Substitutions in a minibinder against a Methanocella ArnR1-like winged helix-turn-helix domain-containing protein

Target sequence, possibly one domain of the full protein: MQRKAILLFSDTMAEATVEEKIASYISGNVKRKQILDVLHKNGSETFDSLRKLTRTPKLMLEKVLKDMEEKDVIVRDGDTFTLTENGKKAANVLPKQSTRSGSSRFDANIRREI

Starting binder: SSSSDTEDELFRVWDRVQRLIDRLPNPDDEDDWVDERLEEAVNGGGDGDDDDSIIEKMIKALQKIIEELEKRL

Predicted complex (target, then binder):
């Protein structure tokens, strides 16, 4: 079995592997990272606020948020979205990109490695 | 190809659109315009509502937007 740490509360059995998978999943899409960072910084945001802050078209944002909910990274509470515990842990593990929302991560070659 | 590959293409094409829009004088106006074009492309097709079909329609709409933006620049 390739799980690394089972004994920590946040790193019990599947959660250690899930945290790494979530971090990898977030790193694969700039919009996922932007949403994660905004929610980590601000605590909660509405759909409309996320749309403006991430500059993501409505239909694309709907798909990203649905997928992030299915991965247990975010949770919807009425009109707002917040990070789950898994989302918070992923945000702390991932390197903070600069405040360049929408910037290609390939322009910062050293920082593209996570 | 799989929906994962198609979704990755969607975000790559959107990144290209964003870069072109940021070169325009009023990028905020283009955000609303893009939303309208995407909704028309997805709702106007009507043939299938699976995720791959919706993503392909959005990609095609964004590719047309790229062509239009390149003519303006």
């Amino acid at each position: 079995m390739q799980r690394k740490a089972i004994l920590l509360f946040s790193d019990t059995m599947a959660e250690a592997t899930v945290e790494e998978k979530i971090a990898s999943y977030i790193s694969g899409n700039v919009k996922r990272k932007q949403i994660l960072d905004v929610l980590h910084k601000n605590g909660s945001e509405t759909f409309d606020s996320l749309r403006k802050l991430t500059r993501t078209p409505k239909l694309m944002l709907e798909k990203v948020l649905k997928d992030m909910e299915e991965k247990d990274v975010i949770v919807r509470d009425g009109d707002t979205f917040t990070l789950t515990e898994n989302g918070k842990k992923a945000a702390n593990v991932l390197p903070k990109q600069s405040t360049r929302s929408g910037s290609s991560r390939f322009d910062a070659n050293i920082r593209r490695e996570i | 190809s799989s929906s994962s590959d198609t979704e990755d293409e969607l975000f790559r094409v959107w990144d290209r659109v964003q870069r072109l829009i940021d070169r325009l004088p009023n990028p905020d106006d283009e955000d609303d315009w893009v939303d309208e074009r995407l909704e028309e492309a997805v709702n106007g097709g009507g043939d299938g509502d699976d995720d791959d079909s919706i993503i392909e329609k959005m990609i095609k709409a964004l590719q047309k937007i790229i062509e239009e933006l390149e003519k303006r620049l």

The site on the target has a nonpolar patch made of Pro57, Leu59, Met60 and Val64. Around it lie the basic residues Lys31, Arg51, Arg55, Lys58 and Lys63, along with Asn29 and Asp67. The binder is a 73-residue miniprotein that meets this surface with three helices. All structures and binding effects here, however plausible, are computed rather than measured.

1. Q18E changes a helix 1 glutamine that hydrogen bonds to the target's Lys31. The substitution is predicted to stabilize the complex, and this variant becomes the running best. Glu18 forms a salt bridge with the same lysine, so the likely benefit is a complementary charge on a side chain of nearly the same shape.

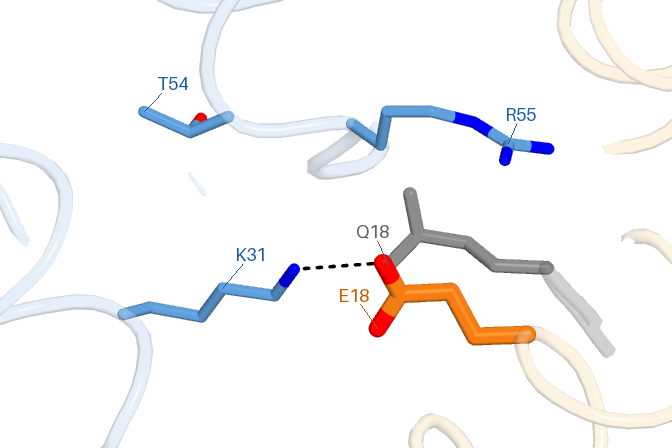
Q18E with target Lys31, Thr54 and Arg55; in close-ups the old side chain is gray, the new one orange and the target's residues blue. Dashes in these pictures mark polar contacts in a single prediction; the text goes by what most predictions agree on, which may be fewer bonds.

2. M58Y replaces a helix 3 methionine lying against target Leu59 and Lys63. Predicted affinity is much lower. The tyrosine touches Leu59 and Met60 of the target, while binder Glu39 loses its contact with Leu59. A rigid ring may fit poorly where flexible methionine can adapt to its neighbors.

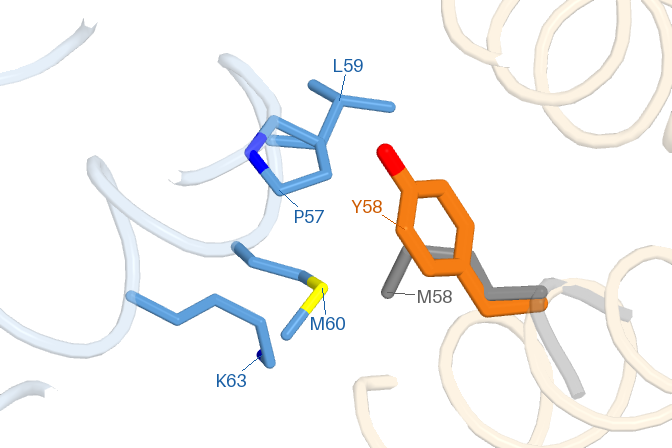
M58Y with target Pro57, Leu59, Met60 and Lys63.

3. D35N alters a helix 2 aspartate that forms a salt bridge with target Arg51, rests against Pro57 and Lys58, and hydrogen bonds to the Lys58 backbone. This is expected to hurt. Asparagine keeps the backbone bond and the Pro57 contact, but Arg51 loses its salt bridges to both this position and binder Asp32. Since the side chains are similar in size, the missing charge is the probable cause.

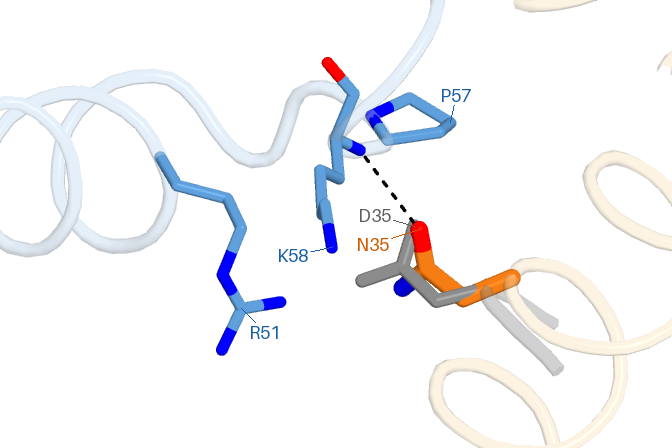
D35N beside target Arg51, Pro57 and Lys58.

4. L10A shortens a helix 1 leucine in contact with target Met60. The change is predicted to destabilize the complex. Alanine hardly reaches Met60, and target Lys63 switches its salt bridge from binder Asp51 to Glu7. Binder Met58 picks up a contact with Met60, apparently too little to replace the leucine's nonpolar surface.

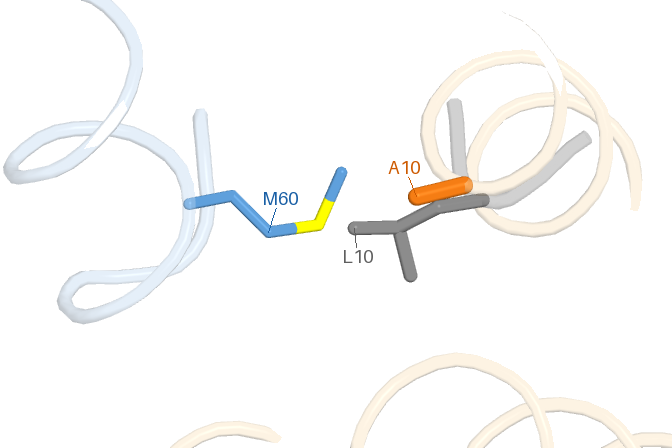
L10A beside target Met60.

5. L38A trims the helix 2 leucine that sits against target Pro57. It is predicted to be severely damaging. Ala38 has no lasting contact with the target, and binder Phe11 loses target Val64, although binder Glu39 gains a salt bridge to target Lys58. The leucine probably both covers the proline and helps seat the surrounding helices.

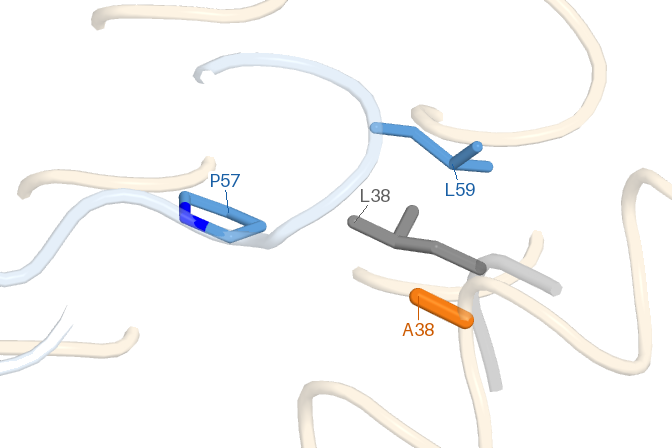
L38A with target Pro57 and Leu59.

6. S4P changes a serine at the start of helix 1 that makes no consistent target contact. Predicted affinity is higher, so S4P joins Q18E in the running best. Proline also stays clear of the target, and the contacts don't explain the gain. One possibility is that it stiffens the beginning of the helix, where proline is often accommodated.

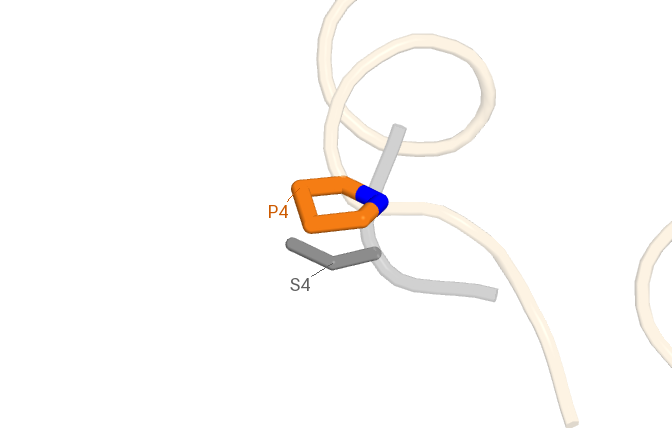
S4P, with no target residue near enough to draw.

7. D22H replaces a helix 1 aspartate salt-bridged to target Arg55. The substitution is predicted to be tolerated, with no real gain, and is not kept. His22 makes no steady target contact, but binder Asp31 pairs with Arg55 in this model, which may make up for the loss.

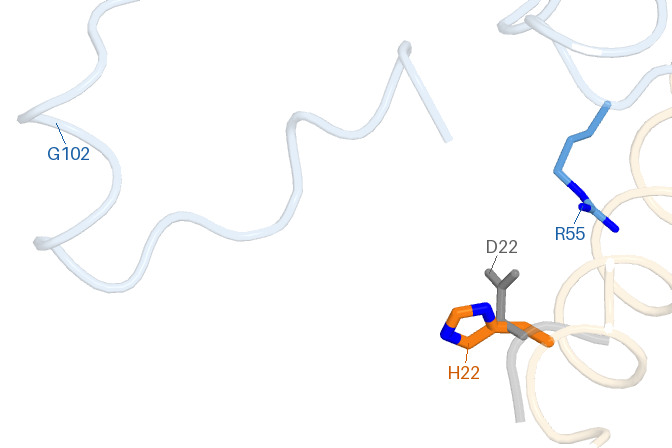
D22H with target Arg55 and Gly102.

8. E39W puts tryptophan in place of a helix 2 glutamate that leans on target Leu59. Predicted affinity falls. Trp39 still touches Leu59, and binder Asp31 gains a salt bridge to target Arg55, so the contacts offer no clear cause. The large ring finds no new partner, and giving up an acid near a basic surface may be costly.

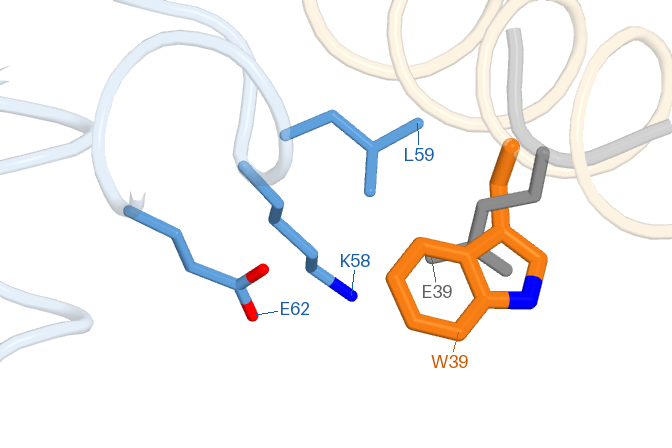
E39W with target Lys58, Leu59 and Glu62.

9. E7D shortens a helix 1 glutamate that lies against target Lys63. The change is predicted to be damaging. Asp7 forms a salt bridge with Lys63, and binder Glu18 and Asp31 gain contacts with target Arg55, but the new carboxylate is also close to target Asp67. Repulsion may offset the gains, though this is uncertain because Glu7 also approaches Asp67 in some models.

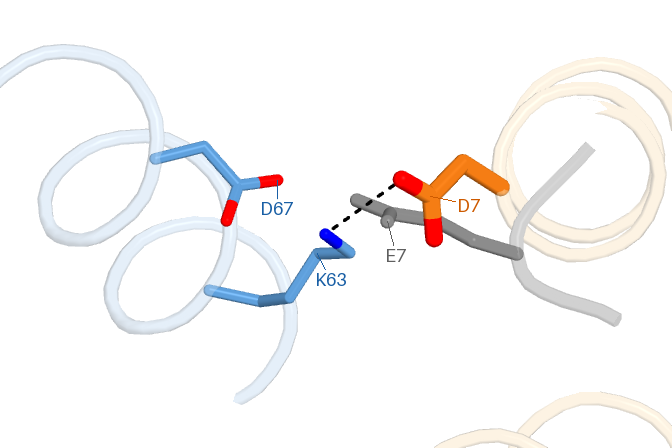
E7D with target Lys63 and Asp67.

10. W14Y exchanges a helix 1 tryptophan that covers target Pro57 and Met60 and hydrogen bonds to the Arg55 backbone. This is predicted to be advantageous and is carried forward with Q18E+S4P. Tyrosine preserves those interactions and also reaches target Lys31, while binder Asp31 and Glu39 form salt bridges with target Arg55 and Lys58, respectively. The smaller ring may let the surfaces settle together while still supplying a hydrogen bond donor.

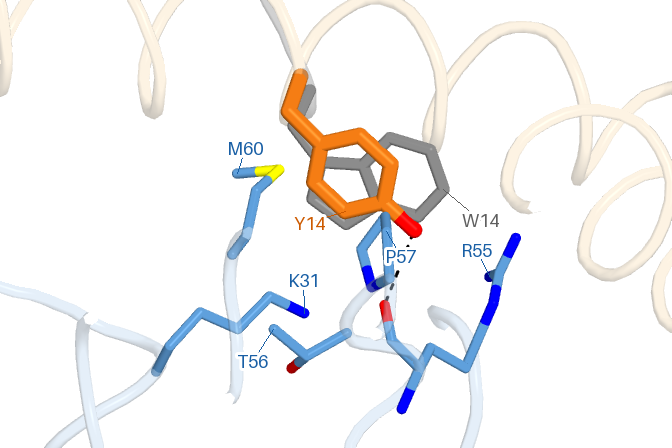
W14Y among target Lys31, Arg55, Thr56, Pro57 and Met60.

11. D32P substitutes proline for a helix 2 aspartate paired with target Arg51. It is expected to hurt badly. Pro32 makes no stable target contact, and a new salt bridge appears between binder Asp28 and target Arg105. Losing the Arg51 pairing is a likely cause, and proline may also distort the local backbone.

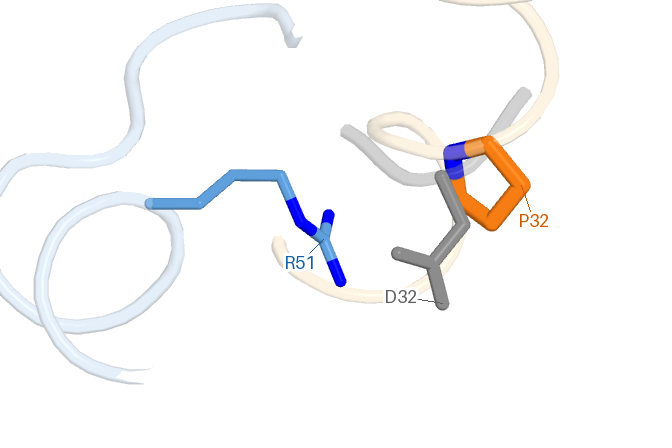
D32P with target Arg51.

12. E18F replaces the helix 1 glutamate that forms a salt bridge with target Lys31. The complex is predicted to be strongly destabilized. Phe18 only grazes target Arg55, and the binder shifts position. Its Tyr14 loses Lys31, its Phe11 trades target Asn29 and Val64 for Pro57, and its Glu7 moves onto Asn29 and Met60. Together with Q18E, this suggests that a polar partner for Lys31, preferably an acid, helps hold the binder in register.

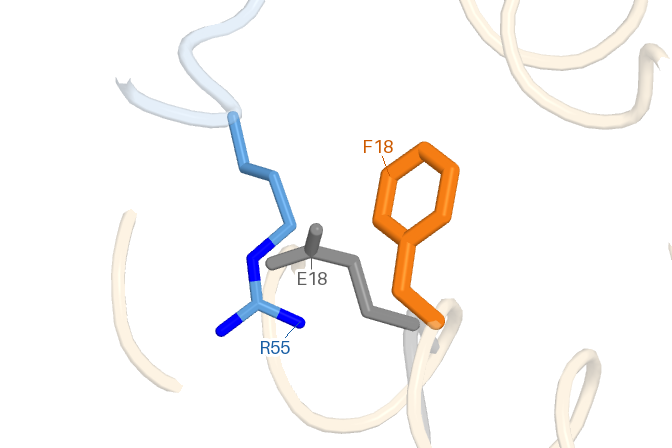
E18F near target Arg55, with the old binder laid onto the new pose.

13. D32E lengthens the helix 2 acid that pairs with target Arg51. Predicted affinity is essentially unchanged, and Asp32 stays. Glutamate makes the same salt bridge, so charge seems to matter more here than exact length, consistent with the proline result.

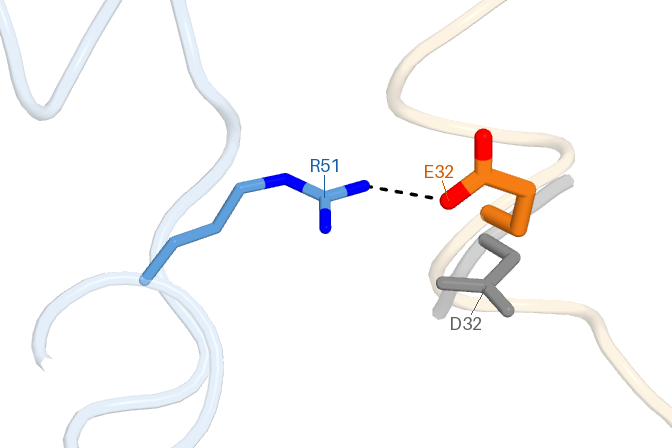
D32E with target Arg51.

14. I55L swaps a helix 3 isoleucine touching target Lys63 for its isomer. The swap is predicted to be neutral, leaving the running best as it is. Leucine makes the same contact, which suggests that either branching pattern can lie along the lysine's aliphatic stem.

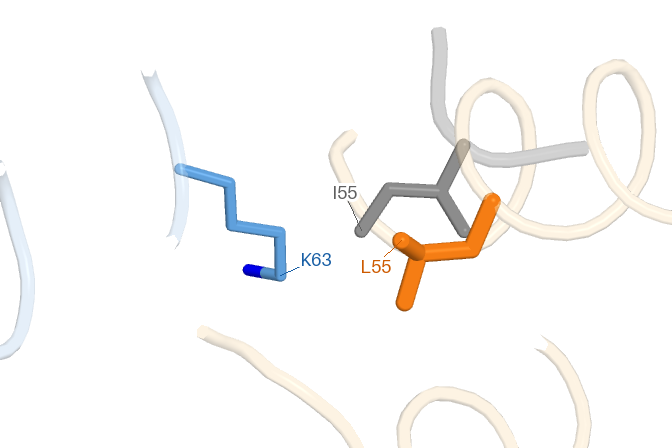
I55L beside target Lys63.

15. E36R reverses the charge of a helix 2 residue with no regular target contact. It is expected neither to help nor to hurt, and is not adopted. Arg36 likewise stays off the target, which probably explains why a positive charge is acceptable despite the basic site.

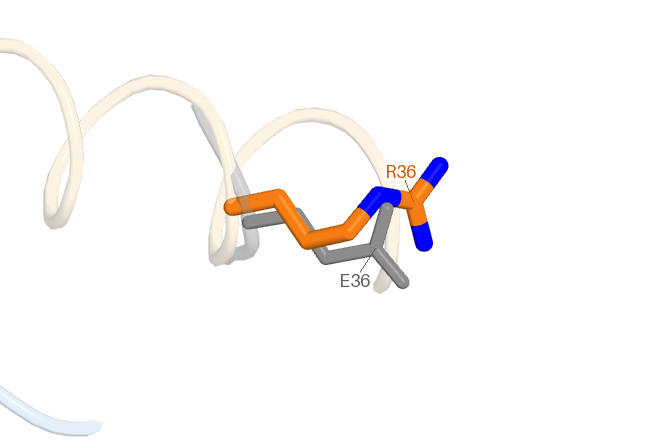
E36R, with no target residue close enough to show.

16. D35Y puts an aromatic ring in place of the helix 2 aspartate that engages target Arg51, Pro57 and Lys58. Predicted affinity drops sharply. The binder cannot be placed on the target with confidence, so no new contacts can be described. As with asparagine, the charge is lost, and the added bulk probably crowds a close approach to the target backbone.

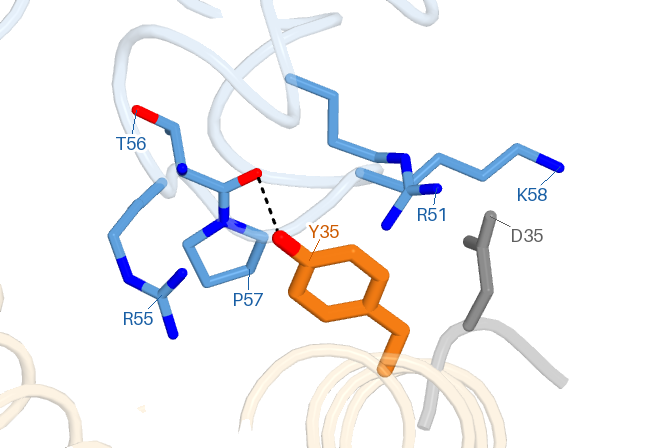
D35Y with target Arg51, Arg55, Thr56, Pro57 and Lys58.

The best design overall is S4P+W14Y+Q18E. Its predicted affinity is much higher than that of the starting binder, and its interface is modelled with confidence.

Final binder: SSSPDTEDELFRVYDRVERLIDRLPNPDDEDDWVDERLEEAVNGGGDGDDDDSIIEKMIKALQKIIEELEKRL

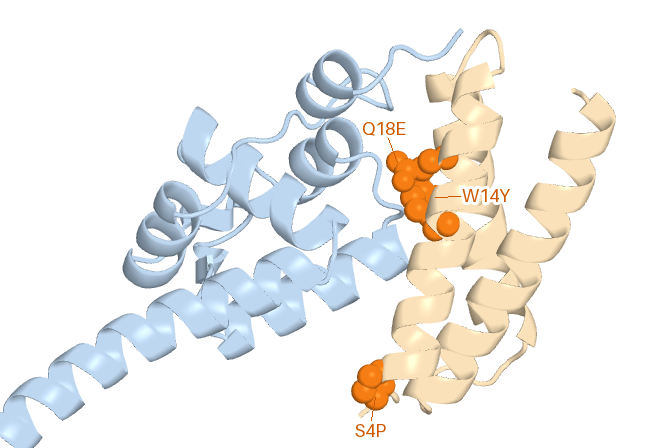
The whole final complex, with the target pale blue, the binder pale orange and the side chains that differ from the start as orange spheres.

Against this target, the predictions favor a nonpolar center bordered by acids. In the center, binder Leu10 and Leu38 cover target Met60 and Pro57, respectively, and alanine is a poor replacement for either. Position 14 does better with tyrosine than tryptophan, keeping a hydrogen bond to the target's Arg55 backbone, and position 58 does much better with methionine than tyrosine. Binder Phe11 and Val42 also cover the patch, though neither is varied here.

At the border, the predictions favor glutamate at binder position 18 for target Lys31, aspartate at 35 for target Arg51 and the Lys58 backbone, and either acid at 32 for Arg51. Glutamate is preferred to aspartate at 7 and to tryptophan at 39. Binder positions 22, 36 and 55 accept the substitutions tried, and proline is favored at 4, away from the interface. The changes to avoid are shrinking the central leucines, neutralizing Asp35, putting proline at 32, and placing aromatic rings at 18, 35, 39 or 58.